Researcher: The target is the Co2+/Mg2+ efflux protein ApaG from a Marinimicrobia bacterium.

Target sequence: MKNNVIITVKSKYLADKSLPQKSYFLFSYKVNILNKRADSVRLISRYWNIIDGDGNNEDIYGPGVVGQQPWIKKNERFEYTSYCPLKTPIGKMGGAFQMTKDEIEFFDVPILHFELAANQELN

Starting nanobody, numbered sequentially: EVQLVESGGGLVEAGGSLRLSCVASGLTFSSYDMAWFRQVPGQEREFVSHIQWDGTTTYYADSVKGRFTISRDNAKNAMYLQMNELKPDDTAVYYCAAARYGAFGPDLPSSYSFWGQGTQVTVSS

Backbone model:
Amino acid sequence: MKNNVIITVKSKYLADKSLPQKSYFLFSYKVNILNKRADSVRLISRYWNIIDGDGNNEDIYGPGVVGQQPWIKKNERFEYTSYCPLKTPIGKMGGAFQMTKDEIEFFDVPILHFELAANQELN
Amino acid sequence: EVQLVESGGGLVEAGGSLRLSCVASGLTFSSYDMAWFRQVPGQEREFVSHIQWDGTTTYYADSVKGRFTISRDNAKNAMYLQMNELKPDDTAVYYCAAARYGAFGPDLPSSYSFWGQGTQVTVSS
């Protein structure tokens, strides 16, 4: 389904905040949501699937993002940063945002899985 | 033993102000993200505000943005919530919560490992 909402995510390994000896690998991820639709959309809820280097899955659901359910106007962007701890030095994240244009009909904007890697310097 | 102790709650008239404090012990405070949640009986805990370990990033729930200010003093192992323009809908038990570095969902209760016992805030009309 084409929805003209562009989601990009940039991740970064936070070596100075990680404790590899205790299996604690911390990543940040910055989410940018660009609305290329002709109308405004509101972010209602989020879903994240997290897969660590051992193949363990975790699914996370919540209302909005960072305590907010923003309306995003045509050609406007909404950006936020959050964090993902892993028990392994590599893993991946992906999921979806649930959005609406009218608070009556809802649609999902998928976020393809992207890699989290402790030696990763670039996207 | 990690302990988070809230204080500063009480009864206040609508439009008034309160300042909540949360003092932490038993942890390296500067390694923890801190947050405020609130709860009305019969409802789930509601996110209020979040502050990162170094104080550089804050988030606020839509319902309190512009009226509440979160801050921290790492030298005193303390976090604060300045609540201005209080409304009856702000009446709740307010909880301090802590998570080591980068809480995954800063607005999700499941992201936090340690919780205080809560302090009651009552706003009369």
């Amino acid at each position: 389904m084409k929805n003209n909402v562009i989601i990009t995510v940039k991740s970064k390994y936070l070596a100075d905040k990680s404790l590899p000896q205790k299996s604690y690998f911390l990543f940040s991820y910055k989410v940018n949501i660009l609305n290329k639709r002709a109308d405004s959309v509101r972010l209602i809820s989020r879903y994240w699937n997290i897969i660590d280097g051992d193949g363990n899955n975790e699914d996370i659901y919540g209302p909005g993002v960072v305590g907010q359910q923003p309306w995003i106007k045509k050609n406007e962007r909404f950006e936020y940063t959050s964090y993902c701890p892993l028990k392994t030095p590599i893993g991946k994240m992906g999921g979806a945002f649930q959005m609406t244009k009218d608070e009556i009909e809802f649609f999902d904007v998928p976020i393809l899985h992207f890699e989290l890697a402790a030696n990763q310097e670039l996207n | 033993e990690v302990q988070l102790v809230e204080s500063g709650g009480g009864l206040v008239e609508a439009g008034g102000s309160l300042r909540l404090s949360c003092v932490a012990s038993g942890l390296t405070f500067s390694s923890y993200d801190m947050a405020w949640f609130r709860q009305v009986p019969g409802q789930e805990r509601e996110f209020v505000s979040h502050i990162q370990w170094d104080g550089t990033t804050t988030y606020y729930a839509d319902s309190v943005k512009g009226r509440f200010t979160i801050s921290r003093d790492n030298a005193k192992n303390a976090m604060y919530l300045q609540m201005n323009e209080l409304k009856p809908d702000d009446t709740a038990v307010y909880y301090c919560a802590a998570a080591r570095y980068g809480a995954f969902g800063p607005d999700l209760p499941s992201s936090y490992s340690f919780w205080g016992q809560g302090t009651q805030v009552t706003v009369s009309s």

Modeller: All structures and binding effects here are computed estimates that experiments would have to confirm.

Researcher: What does Gly102 to Arg do? This CDR3 glycine grazes target Leu26, Tyr83 and Pro85.

Modeller: It is predicted to diminish binding sharply, and no reliable pose emerges. A long, positive side chain may not suit that nonpolar patch.

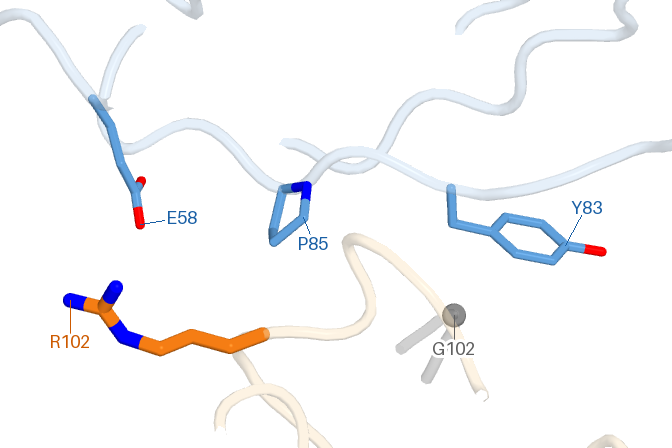
Gly102 to Arg near target Glu58, Tyr83 and Pro85, with the old side chain gray, the new one orange and the target blue. Each close-up shows one of several predicted models, with close polar atoms joined by dashes; the discussion ignores those that don't recur across predictions.

Researcher: And Tyr101 to Leu with Pro106 to Leu, both in CDR3? Tyr101 rests against target Tyr24 and hydrogen-bonds to it through its own backbone. Pro106 brushes target Val66 and Ser82.

Modeller: The pair is predicted to be neutral, so the starting design remains the reference. Leu101 keeps the backbone bond and meets target Lys17 and Leu26. Leu106 finds no lasting partner, and binder Leu108 slips off target Arg46. Gains and losses may cancel.

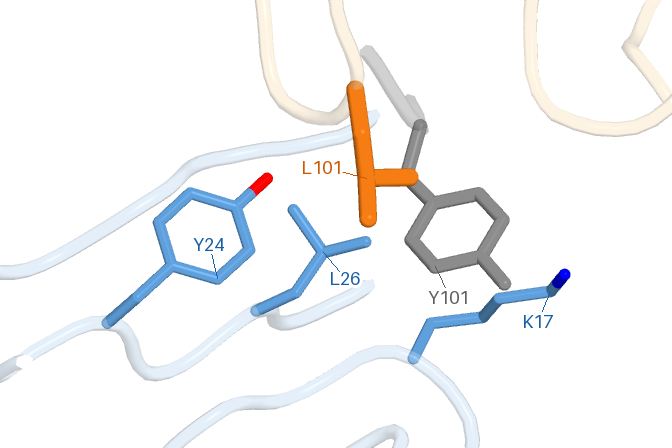
Tyr101 to Leu beside target Lys17, Tyr24 and Leu26.

Researcher: Leu108, in CDR3, lies against target Arg46. What about Leu108 to Glu?

Modeller: That is a large predicted loss, with no dependable pose. Glutamate could in principle pair with arginine, but leucine's nonpolar bulk seems to matter more.

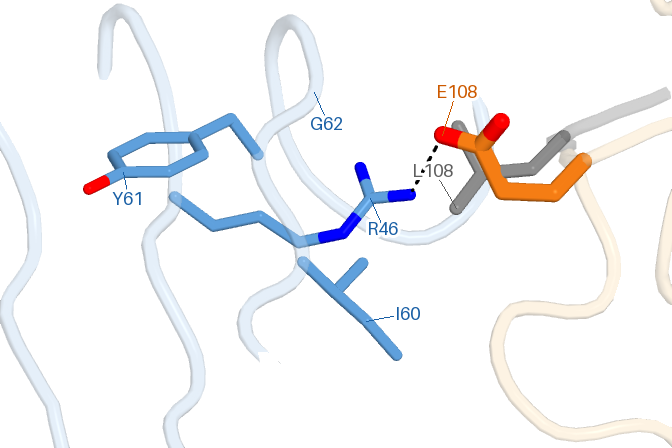
Leu108 to Glu near target Arg46, Ile60 and Tyr61.

Researcher: Next door, Asp107 forms a salt bridge with target Arg46, and both touches and hydrogen-bonds to the backbone of target Val66 and Gly67. How does Asp107 to Leu fare?

Modeller: It is expected to reduce affinity greatly, leaving the pose uncertain. Leucine is similar in size but cannot supply the charge or side-chain hydrogen bonds.

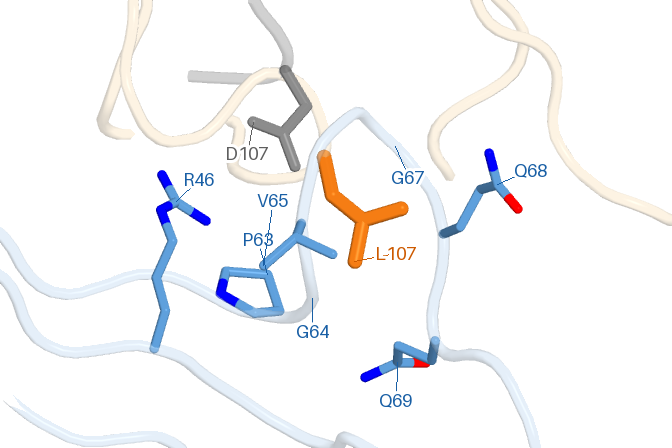
Asp107 to Leu near target Arg46, Val65 and Gly67.

Researcher: In CDR2, Trp53 leans on target Lys17 and Tyr83. What happens with Trp53 to Val?

Modeller: The mutant is predicted to bind far more weakly and has no convincing placement. Valine is probably too small to cover what the indole ring did.

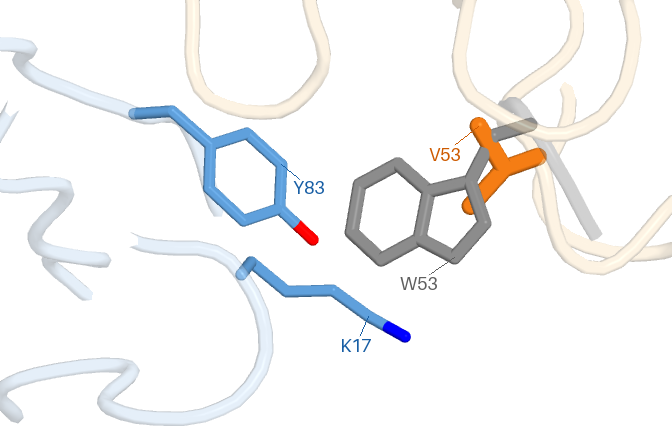
Trp53 to Val beside target Lys17 and Tyr83.

Researcher: What about Asp107 to Ile, at the residue linking target Arg46, Val66 and Gly67?

Modeller: It is predicted to be strongly deleterious, without a settled pose. Two differently shaped hydrocarbons now give the same result, which points to the missing carboxylate.

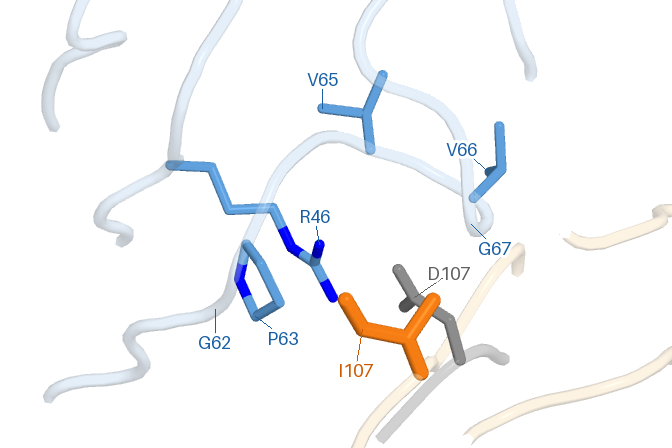
Asp107 to Ile near target Arg46, Val66 and Gly67.

Researcher: Gln52, in CDR2, touches target Tyr83 and hydrogen-bonds to it. What does Gln52 to Phe do?

Modeller: It is predicted to boost binding, and this mutant becomes the reference. The hydrogen bond goes, but Phe52 sits against target Tyr83. Contact between the aromatic rings plausibly outweighs the lost polar link.

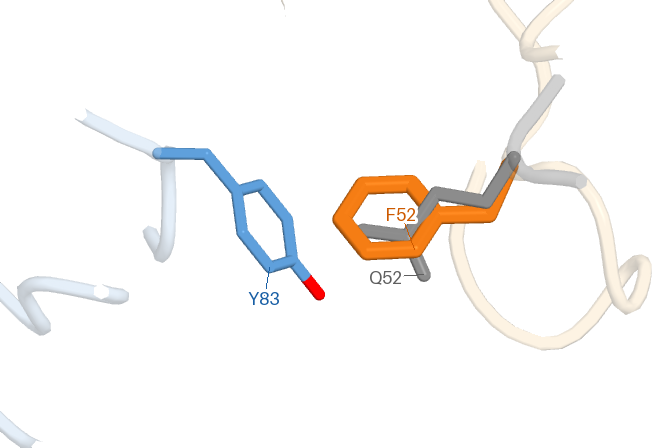
Gln52 to Phe beside target Tyr83.

Researcher: Now take Gly102 to Arg with Phe104 to Ile. The glycine skims target Tyr24, Leu26, Tyr83 and Pro85. Phe104, in CDR3, nestles among target Tyr29, Trp48, Ile50, Ile60, Cys84 and Met93.

Modeller: Together they give a large predicted loss and no reliable pose. Isoleucine may underfill that hydrophobic pocket, but Arg102 had a similar effect alone, so we cannot judge Ile104 separately.

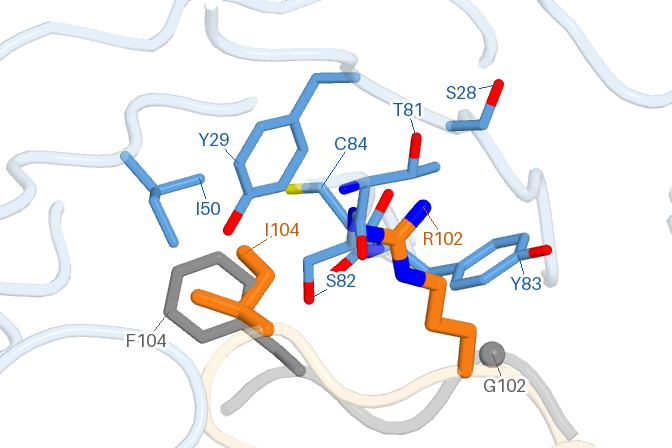
Phe104 to Ile and Gly102 to Arg near target Tyr29, Ile50 and Tyr83.

Researcher: And Asp107 to Arg with Leu108 to Phe? Asp107 still holds target Arg46, Val66 and Gly67, while Leu108 lightly contacts target Arg46, Ile60, Tyr61 and Gly62.

Modeller: This mutant is expected to reduce affinity severely, and its placement is unclear. Arg107 would put like charges together where the salt bridge was, which could suffice whatever Phe108 does.

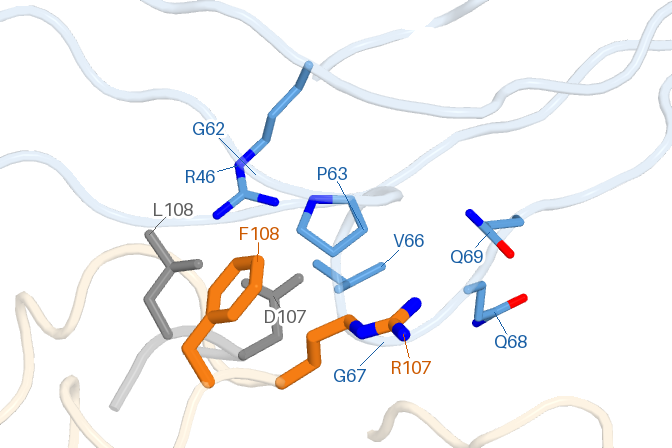
Asp107 to Arg and Leu108 to Phe near target Arg46, Gly62 and Val66.

Researcher: What of Leu108 to Val alone, given those light contacts around target Arg46 and Ile60?

Modeller: It is predicted to diminish binding greatly, with no trustworthy pose. Such light contacts don't explain that. Leucine's length and shape may support the CDR3 loop itself.

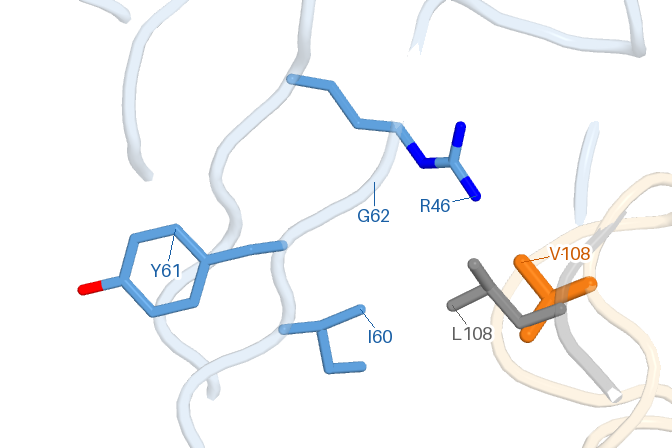
Leu108 to Val near target Arg46, Ile60 and Tyr61.

Researcher: How about Gly102 to Asp, where the glycine just reaches target Tyr24, Leu26, Tyr83 and Pro85?

Modeller: Predicted binding is about unchanged, and the reference stays. Asp102 only grazes target Tyr83. Binder Phe104 gains target Pro85 but loses Tyr29, Trp48 and Met93. Since a side chain is tolerated here, arginine's difficulty was probably its length or positive charge.

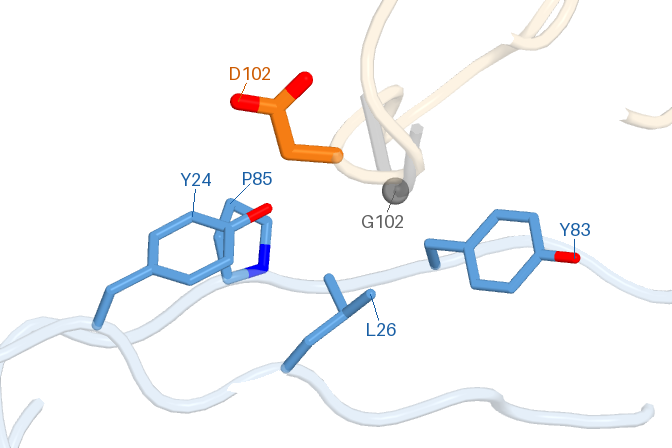
Gly102 to Asp near target Leu26, Tyr83 and Pro85.

Researcher: Gly105, in CDR3, has faint contact with target Arg46 and Ser82. What does Gly105 to Trp do?

Modeller: It is predicted to be deleterious. Trp105 reaches target Trp48, Ile50 and Ile60, while binder Phe104 again trades target Tyr29, Trp48 and Met93 for Pro85. The rings may compete for one pocket, although that same trade was neutral with Asp102, so losing glycine's flexibility could also matter.

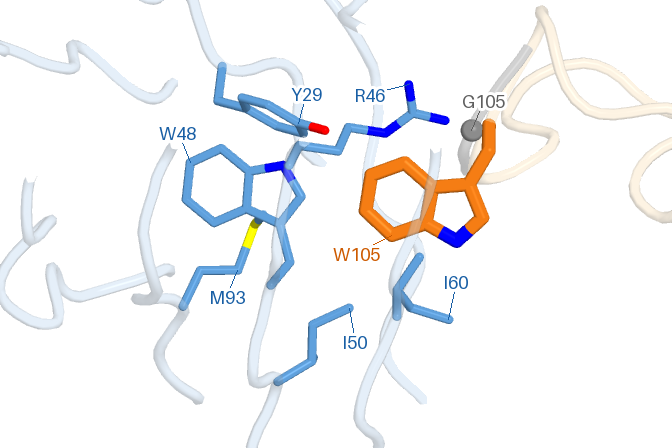
Gly105 to Trp near target Trp48, Ile50 and Ile60.

Researcher: Consider Tyr59 to Val with Tyr101 to Phe. Tyr59, in CDR2, touches target Val66 and hydrogen-bonds to the backbone of target Thr81. Tyr101 now lies against target Lys17 and Leu26, keeping its backbone bond to target Tyr24.

Modeller: The pair is expected to enhance affinity and is carried forward as the reference. The pose shifts, with Val59 meeting target Tyr83 and Phe101 meeting target Lys22 and Tyr24. Binder Phe52 gains target Leu26. Binder Trp53 leaves target Lys17 for Leu19 and a hydrogen bond to Tyr24, while binder Asp107 loses its packing against target Gly67. The new seating may fit better, but neither replacement can be credited alone.

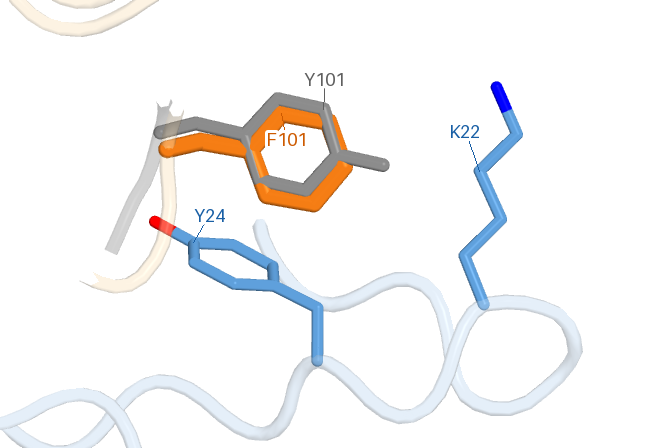
Tyr101 to Phe beside target Lys22 and Tyr24.

Researcher: What about Phe104 to Trp with Gly105 to Lys? Phe104 fills the target pocket of Tyr29, Trp48, Ile50, Ile60, Cys84, Pro85 and Met93, and Gly105 brushes target Arg46.

Modeller: The predicted loss is large, and no clear pose remains. Tryptophan may overfill the pocket, lysine may be repelled by target Arg46, or both.

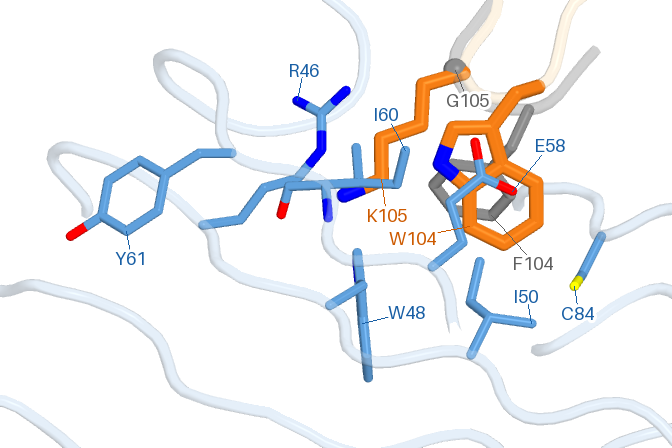
Phe104 to Trp and Gly105 to Lys near target Arg46, Trp48 and Ile50.

Researcher: And Pro106 to Leu by itself? The proline only skims target Ser82.

Modeller: This mutant is predicted to bind more tightly and takes over as the reference. Leu106 merely grazes target Ser82 and Tyr83, so contacts explain little. Removing proline may let the loop settle. The earlier neutral result could reflect the accompanying Leu101 or the different pose.

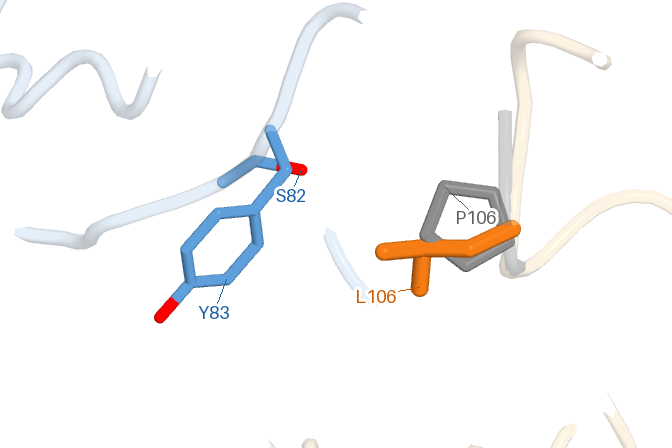
Pro106 to Leu beside target Ser82 and Tyr83.

Researcher: Ala103, in CDR3, makes slight contact with target Pro85. How does Ala103 to Phe fare?

Modeller: It is predicted to be highly deleterious, with no credible pose. There is probably no room for a ring beside binder Phe104's pocket.

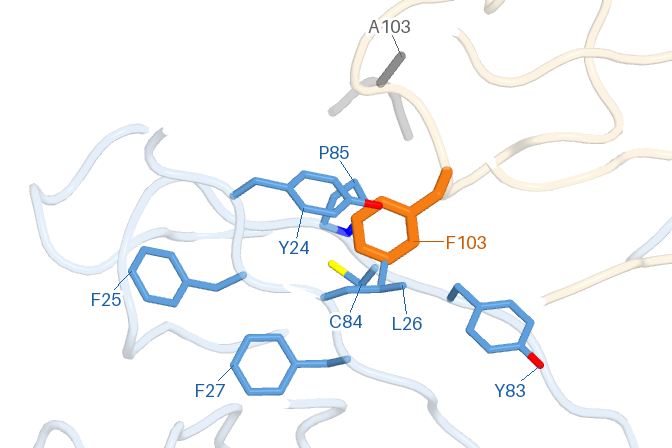
Ala103 to Phe near target Leu26, Tyr83 and Pro85.

Researcher: What does Leu108 to Gln do, with the leucine resting against target Arg46?

Modeller: It is expected to reduce affinity steeply, and the pose is again unresolved. Charged, neutral polar and shorter nonpolar replacements all fare alike, suggesting that both leucine's shape and its hydrophobicity count.

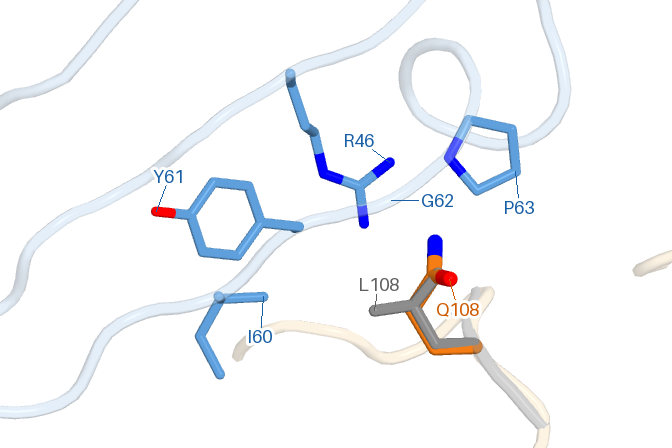
Leu108 to Gln near target Arg46, Ile60 and Tyr61.

Researcher: Which design comes out best overall?

Modeller: The one combining Gln52 to Phe, Tyr59 to Val, Tyr101 to Phe and Pro106 to Leu. It is predicted to bind far more tightly than the start, with a confidently modelled interface.

Final sequence: EVQLVESGGGLVEAGGSLRLSCVASGLTFSSYDMAWFRQVPGQEREFVSHIFWDGTTTVYADSVKGRFTISRDNAKNAMYLQMNELKPDDTAVYYCAAARFGAFGLDLPSSYSFWGQGTQVTVSS

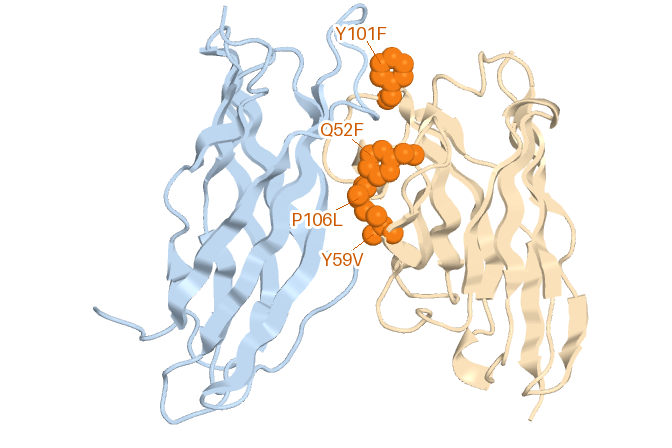
The final complex, with the target pale blue, the binder pale orange and the changed side chains as orange spheres.

Researcher: So what does this target want from a binder?

Modeller: The predictions favor keeping binder Phe104 in the hydrophobic pocket around target Trp48 and Ile50, with an aspartate at 107 and a leucine at 108 against target Arg46. In CDR2, they favor a large ring at 53, by target Leu19 and Tyr24, and phenylalanine at 52, against target Leu26 and Tyr83. Val59 and Phe101 are favored as a pair, with Leu106 in that setting. They argue against removing the charge at 107, shrinking Trp53, making 108 shorter or polar, putting arginine at 102, or crowding Phe104 with bulky rings at 103 or 105.